Q: The target is the FMN reductase (NADH) NtaB from Alphaproteobacteria.

Target sequence: MTAAFRLQPTHHENPDRFIAAMAGAATQVSVVTTDGRAGRFGVTVSAFSSVSAEPPLVLVCINRRSPAIAAIEANDAFCVNLLGDDQSEIANCFAGRPGGLTPYDFTCADWRSAATGAPVLTGAIANFDCTVEATYDAGTHRIFIGRVQQALSRDAAPLAFSKRAYQALRPL

Starting binder: MSRKILTGEEFVALLDLMEEAAREARAAGHEPSDEELARFLEEAVAAHPDIAENYDSEYAGYRVENVKRRLQ

Backbone model:
């Protein structure tokens, strides 16, 4: 062994190796939407989790470059729309990806307005209409903790993302 | 060097300035086009130098659509 390499307090893995490893995880594809005095915005995210049942809290991580950051702050509202496996084109739309739909164009889908004012996606497997409970900046992203004001669900199959592609799930 | 994130207040202020310009055009008998709304955005950004440094024009279309929604 050559001289031992000592970790510095700020040491971390190579981002490319981190991304390659993360690619194998399966994540629920979601669109986070907001509306209010800052206007209407939507952004596709794959970083969603439940946080607590009592009180009902969820989290999402949104890239700090997204206008959704400032819009959610000003609107104090967001809805997490969990996509069904038949909604990958909507996911592409709000990820800014070409796919036959104009990026970030709400006319790509059908929406209702939630109690918070946030857009609620028709046909999603679940919707969590939230006010902002807390935020934390972490690297390139902001974590939003949402206090769930209303939850809706539909018995349908989720859209996952894994191995750099959309995936449908099936039972083992 | 870190890039400044727009605050919610700055975000709303840009939208307010665009809307004001659009309503002035309407009061003069002219319905602004999408290109004119985009120009109003550029003028509003230019009037706020701190925002201009951190403004990302990639999302300009999003802001134009939100002004149109306010004008409805």
């Amino acid at each position: 062994m050559t001289a031992a390499f000592r970790l510095q307090p700020t040491h971390h893995e190579n981002p490319d190796r981190f991304i390659a490893a993360m690619a194998g995880a399966a994540t629920q594809v979601s669109v986070v939407t907001t509306d209010g005095r800052a206007g209407r915005f939507g952004v596709t995210v794959s970083a969603f989790s439940s946080v607590s049942a009592e009180p009902p809290l969820v989290l999402v991580c949104i890239n700090r470059r997204s206008p959704a950051i400032a819009a959610i702050e000003a609107n104090d509202a967001f809805c997490v729309n969990l996509l069904g496996d038949d909604q990958s084109e909507i996911a592409n739309c709000f990820a800014g990806r070409p796919g036959g739909l104009t990026p970030y164009d709400f006319t790509c889908a059908d929406w209702r307005s939630a109690a918070t004012g946030a857009p609620v996606l028709t046909g999603a497997i679940a919707n969590f209409d939230c006010t902002v409970e807390a935020t934390y900046d972490a690297g390139t992203h902001r974590i939003f903790i949402g206090r769930v004001q209303q939850a809706l669900s539909r018995d349908a199959a989720p859209l996952a993302f894994s191995k750099r592609a959309y995936q449908a799930l099936r039972p083992l | 060097m870190s890039r400044k994130i727009l605050t919610g207040e700055e975000f709303v202020a840009l939208l307010d300035l665009m809307e004001e310009a659009a309503r002035e055009a309407r009061a003069a008998g002219h319905e602004p086009s999408d290109e004119e709304l985009a120009r109003f955005l550029e003028e509003a950004v230019a009037a706020h130098p701190d925002i201009a440094e951190n403004y990302d024009s990639e999302y300009a279309g999003y802001r134009v659509e939100n002004v149109k929604r306010r004008l409805q």

A: All structures and changes in binding described here are predictions, not measurements.

Q: What does F11L do to the binder?

A: It is computed to be favorable and becomes the working design. In the binder's first helix, Phe11 rests against the target's Ala38, Pro67 and Ala70. Leucine keeps the alanines and trades Pro67 for Ala71, suggesting that a smaller hydrophobic side chain fits this patch better.

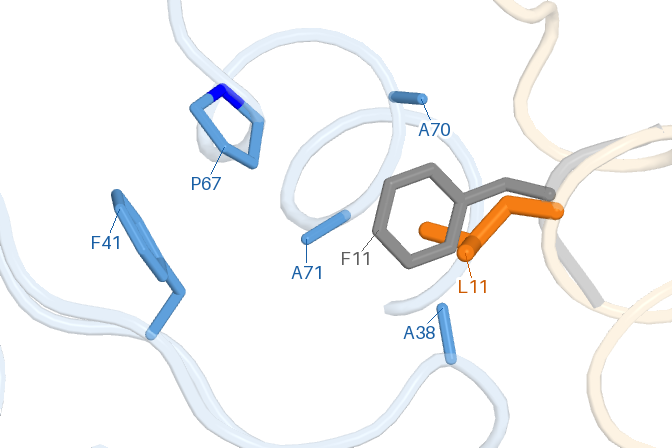
F11L near the target's Ala38, Pro67, Ala70 and Ala71, with the old side chain gray, the new one orange and target residues blue. Only one of the repeated predictions is pictured each time, with dashes for its possible hydrogen bonds; the description keeps to bonds found in a majority of the models.

Q: How does E9Q/Y59F compare?

A: This mutant is computed to be neutral and is not kept. Gln9 gives up the glutamate's salt bridge to the target's Arg37. In the binder's fourth helix, Phe59 touches the target's Phe41, Pro67 and Tyr104 just as tyrosine does. Both the bridge and the hydroxyl seem dispensable, unless the edits offset each other.

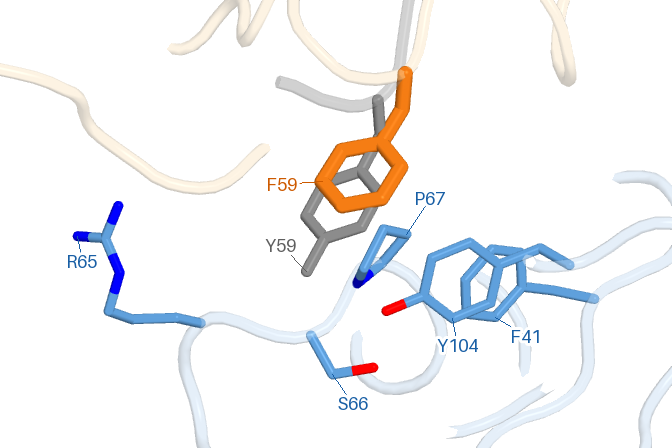
Y59F with the target's Phe41, Pro67 and Tyr104.

Q: And A13F?

A: The edit is computed to be favorable and joins the working design. Neither alanine nor phenylalanine at this first-helix position keeps contact with the target, so the contacts do not explain the gain.

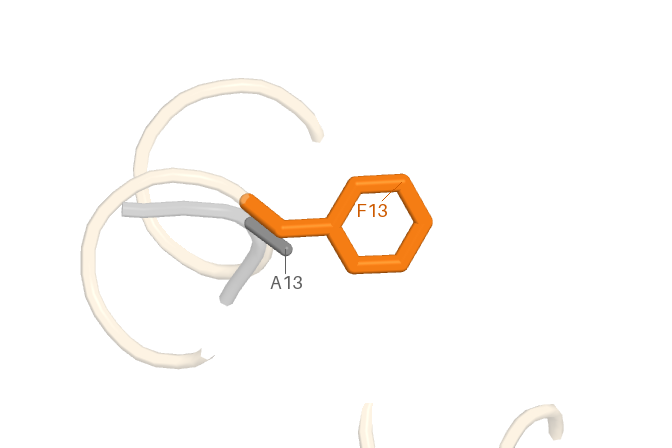
A13F, with no target residue close enough to draw.

Q: What happens with N66D?

A: It is computed to be unfavorable and is dropped. Like Asn66 in the fourth helix, aspartate touches the target's Gly39 and hydrogen-bonds to the backbone of Arg40. However, the binder's Arg69 loses its salt bridge to the target's Asp35, perhaps because the new negative charge competes for that arginine.

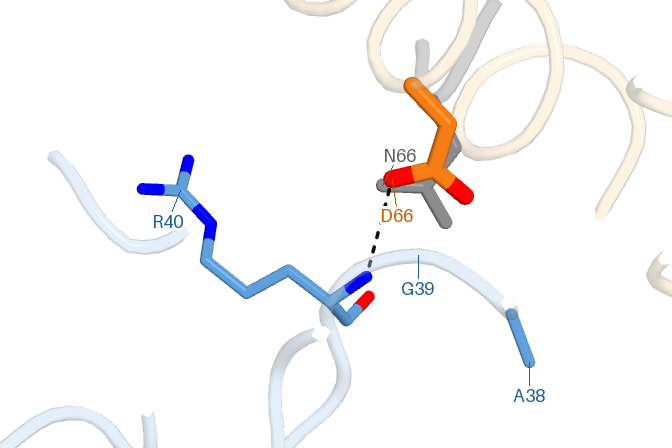
N66D beside the target's Gly39 and Arg40.

Q: What about D56R?

A: The reversal is computed to be favorable and enters the working design. Asp56, in a binder loop, forms a salt bridge with the target's Arg65, whereas arginine puts like charges close together. Charge alone suggests the opposite outcome, and these contacts leave the gain unexplained.

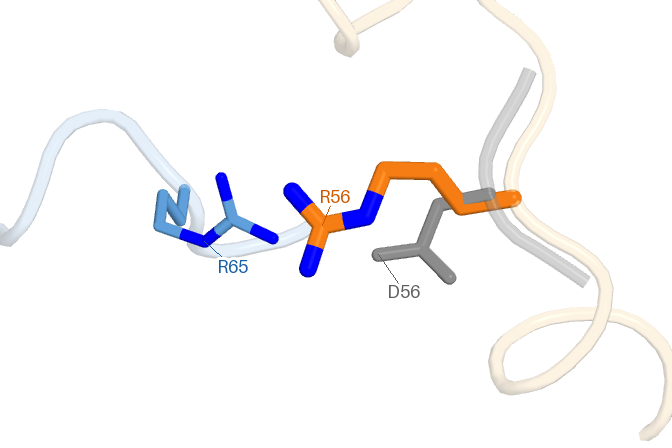
D56R beside the target's Arg65.

Q: How does Y59S fare?

A: Serine is computed to be unfavorable, so tyrosine stays. In the working design, Tyr59 lies against the target's Pro67 and hydrogen-bonds to the backbone of Arg65. Serine does neither. Since phenylalanine appears tolerated, the ring probably matters more than the hydroxyl.

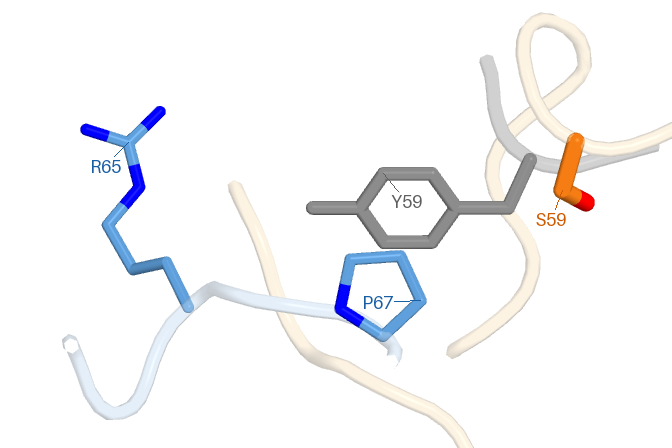
Y59S with the target's Arg65 and Pro67.

Q: And Y62A?

A: This edit is computed to be unfavorable and is set aside. From the fourth helix, Tyr62 spans the target's Phe41, Pro67 and Tyr104, while alanine reaches only Phe41. The binder's Tyr59 picks up contact with Phe41, apparently too little to replace a broad aromatic surface.

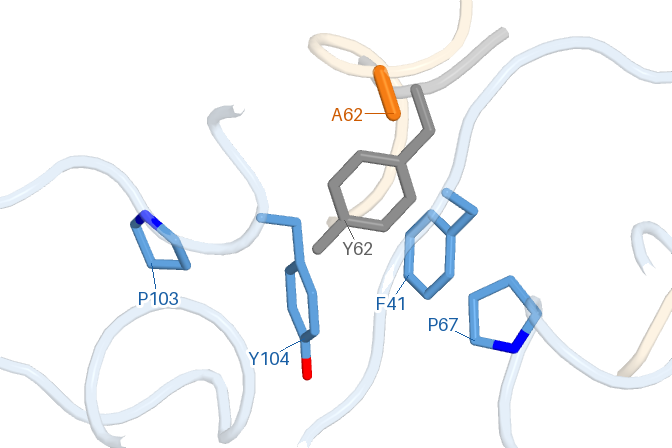
Y62A among the target's Phe41, Pro67 and Tyr104.

Q: What does R70Q do?

A: It is computed to be strongly unfavorable and is discarded. Arg70, in the fourth helix, hydrogen-bonds to the backbone of the target's Arg37. The mutant cannot be placed reliably on the target, so its contacts are unknown, but the shorter, neutral glutamine may be unable to supply that anchor.

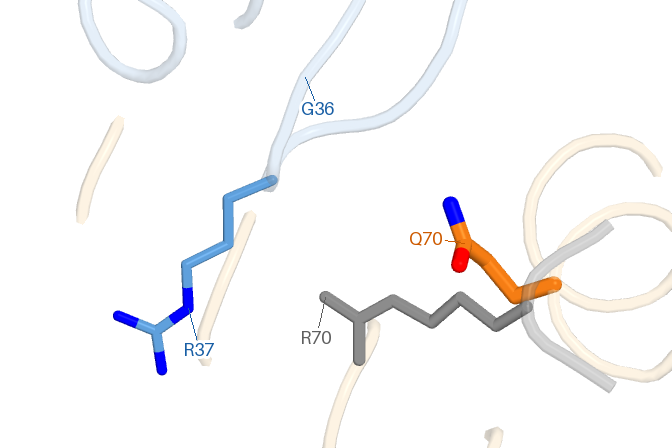
R70Q near the target's Gly36 and Arg37.

Q: What comes of T7S/Y59S?

A: The pair is computed to be unfavorable and is not kept. At binder loop position 7, threonine and serine both just graze the target's Ala70 and Glu73. Ser59 loses the hydrogen bond to the target's Arg65 and only brushes Pro67. Y59S is unfavorable alone, so it could account for the result.

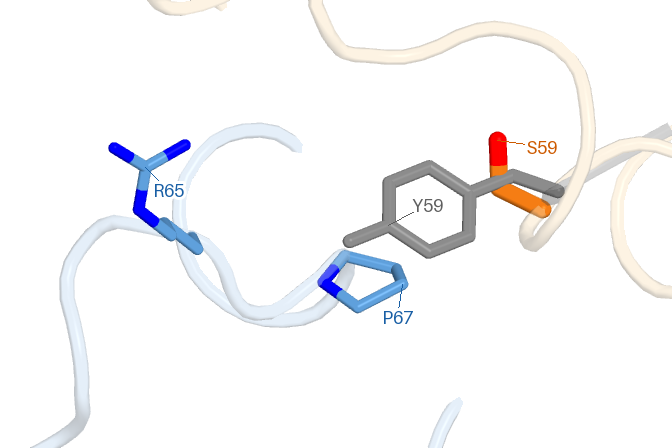
Y59S, from the paired mutant, near the target's Arg65 and Pro67.

Q: And T7F?

A: Phenylalanine is computed to be strongly unfavorable, and Thr7 remains. Threonine makes only glancing contact with the target's Ala70 and Glu73, and the mutant has no dependable modelled placement. A bulky ring might crowd this edge or disturb the binder's loop.

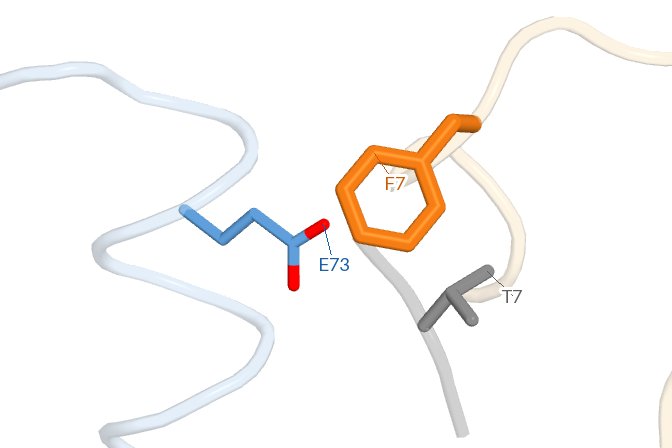
T7F laid onto the earlier design's pose, near the target's Glu73.

Q: How does R69Q turn out?

A: It is computed to be unfavorable, leaving the working design unchanged. Arg69, in the fourth helix, forms a salt bridge with the target's Asp35 and leans on Arg40 despite their like charges. Glutamine keeps only the Arg40 contact, suggesting that the bridge outweighs the repulsion.

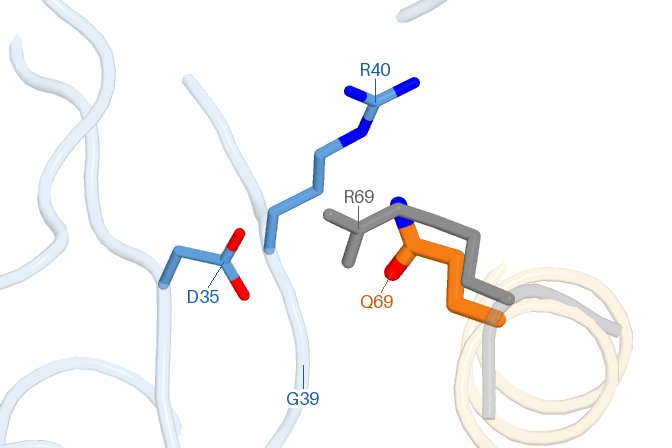
R69Q with the target's Asp35 and Arg40.

Q: What about L11F?

A: The reversion is computed to be unfavorable, so leucine stays. Phenylalanine retains the target's Ala38, Ala70 and Ala71 and adds Pro67, while the binder's Ile5 gains contact with the target's Arg64. As with F11L, fit seems to matter more than the extent of contact.

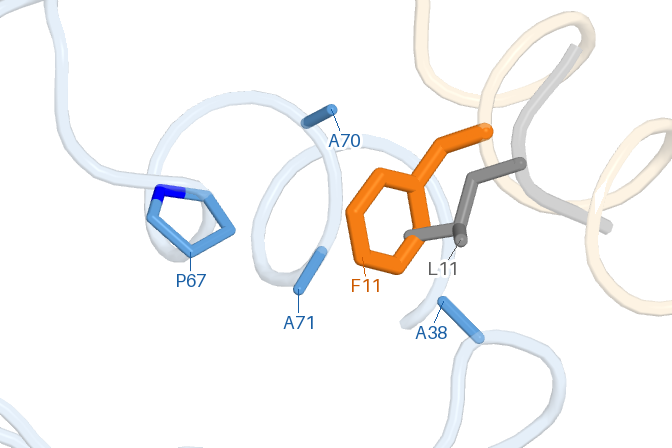
L11F among the target's Ala38, Pro67, Ala70 and Ala71.

Q: What does E9K/R63L do?

A: This mutant is computed to be strongly favorable and becomes the working design. Lys9 abandons the glutamate's salt bridge to the target's Arg37, and position 63 in the fourth helix has no lasting target contact either way. Elsewhere, the binder's Asp16 now pairs with Arg37, its Ile5 meets the target's Arg64, and its Leu11 reaches the target's Phe41. The benefit may be indirect, and neither edit can be credited alone.

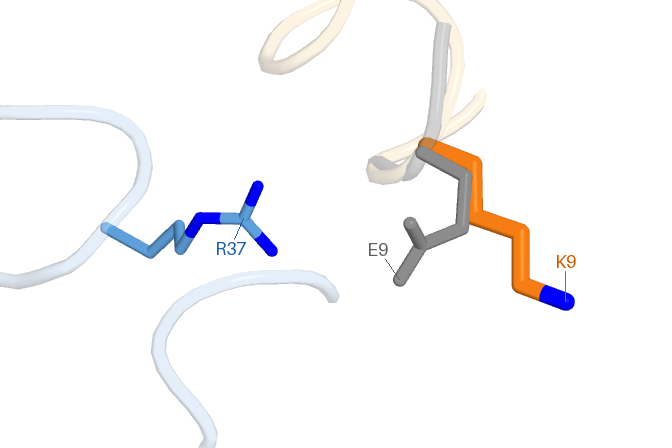
E9K near the target's Arg37.

Q: And L6Y?

A: It is computed to be strongly unfavorable and is dropped. Leu6, in a binder loop, skims the target's Ala70, and tyrosine skims Glu73 too. The binder's Glu58 gains a salt bridge to the target's Arg65, but the binder's Arg56 loses a hydrogen bond it now makes to that residue's backbone. The larger ring may shift the binder, though the size of the penalty is unexplained.

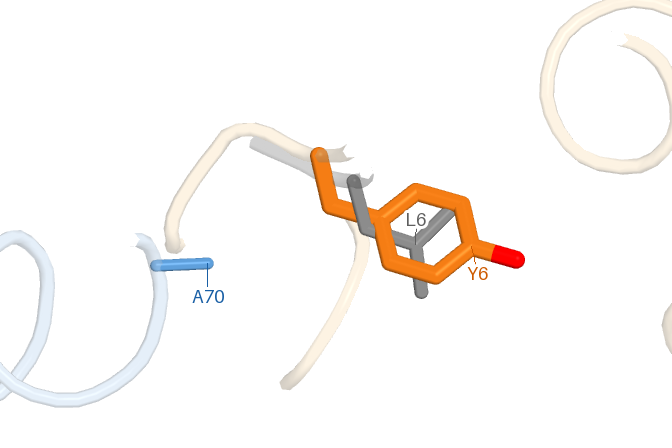
L6Y beside the target's Ala70.

Q: How does E58I/Y62V fare?

A: Together they are computed to be unfavorable and are not kept. In the fourth helix, Ile58 settles against the target's Pro67, which glutamate only grazes. Val62 keeps the target's Phe41 but loses Pro67, Tyr104 and a hydrogen bond to the Gly42 backbone. The resemblance to Y62A points to the missing ring, although Ile58's effect is not isolated.

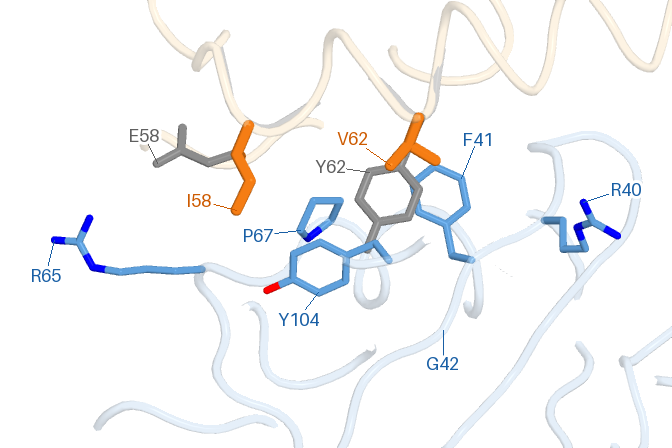
E58I/Y62V with the target's Phe41, Gly42, Pro67 and Tyr104.

Q: What happens with L15I/R69P?

A: The combination is computed to be strongly unfavorable and is discarded. In the first helix, Ile15 touches the target's Ala38 as leucine does. Pro69 loses the target's Asp35 and Arg40, and the binder's Leu11 and Tyr62 lose their links to the target's Ala38 and Gly42, respectively. Proline may distort the helix besides removing the salt bridge, but isoleucine could contribute too.

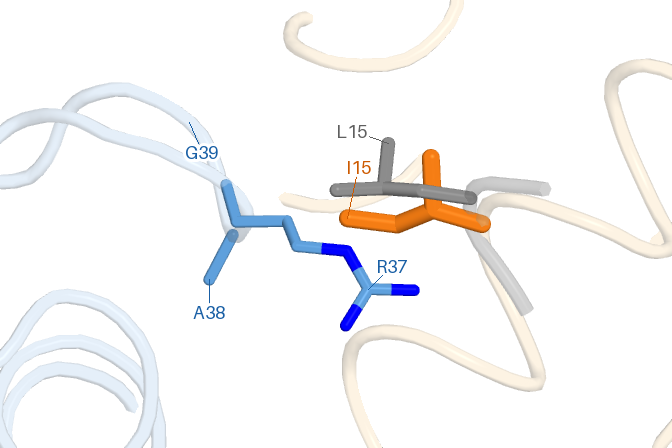
L15I beside the target's Arg37, Ala38 and Gly39.

Q: And K4E/N66Y?

A: This mutant is computed to be strongly unfavorable and is set aside. Glu4, in a binder loop, loses lysine's faint contact with the target's Arg65. Tyr66 keeps the target's Gly39 but loses Arg40, including the backbone hydrogen bond. The binder's Arg56, Tyr62 and Arg70 also lose their hydrogen bonds to the target's backbone. Tyrosine may be too bulky here, though the edits cannot be separated.

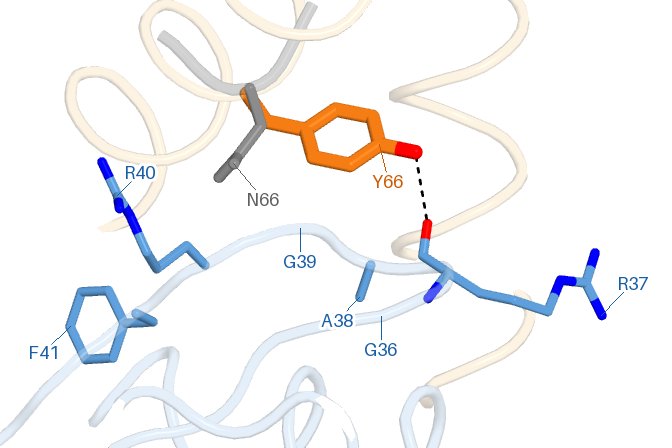
N66Y along the target's Gly36 to Phe41.

Q: Which design is best overall?

A: The one carrying E9K/F11L/A13F/D56R/R63L, which is computed to be much more favorable than the start and has a confidently predicted interface.

Final binder: MSRKILTGKELVFLLDLMEEAAREARAAGHEPSDEELARFLEEAVAAHPDIAENYRSEYAGYLVENVKRRLQ

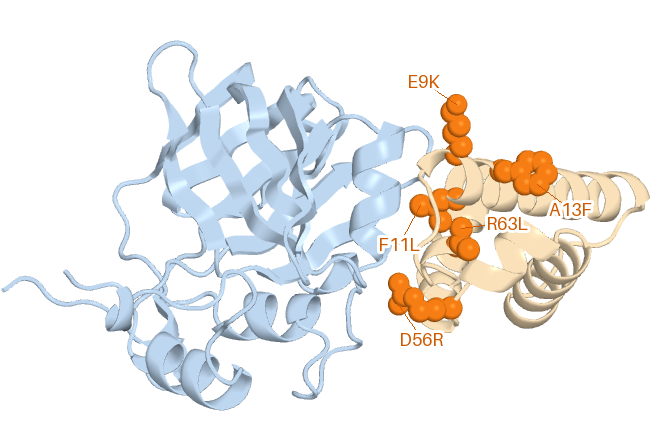
The final complex, with the target pale blue, the binder pale orange and side chains that differ from the start as orange spheres.

Q: What does this target want from a binder?

A: The predictions favor leucine over phenylalanine at binder position 11, against the target's Ala38, Phe41, Ala70 and Ala71, with the binder's Val12 and Leu15 also covering Ala38. They favor aromatic rings at binder positions 59 and 62, the former on the target's Pro67 and the latter spanning Phe41, Pro67 and Tyr104.

For polar contacts, they favor the binder's Asn66 and Arg70, bonded to the target's backbone at Arg40 and Arg37, and its Arg69, paired with the target's Asp35. Arginine beats aspartate at binder position 56 despite the target's nearby Arg65. The binder's Phe13 and its Lys9/Leu63 pair help without direct contact.

The predictions argue against bulky rings at binder positions 6 and 7, small side chains at 59 and 62, aspartate at 66, and glutamine at 69 or 70. Tyrosine at 66 and proline at 69 also look risky, though each appears only alongside another edit.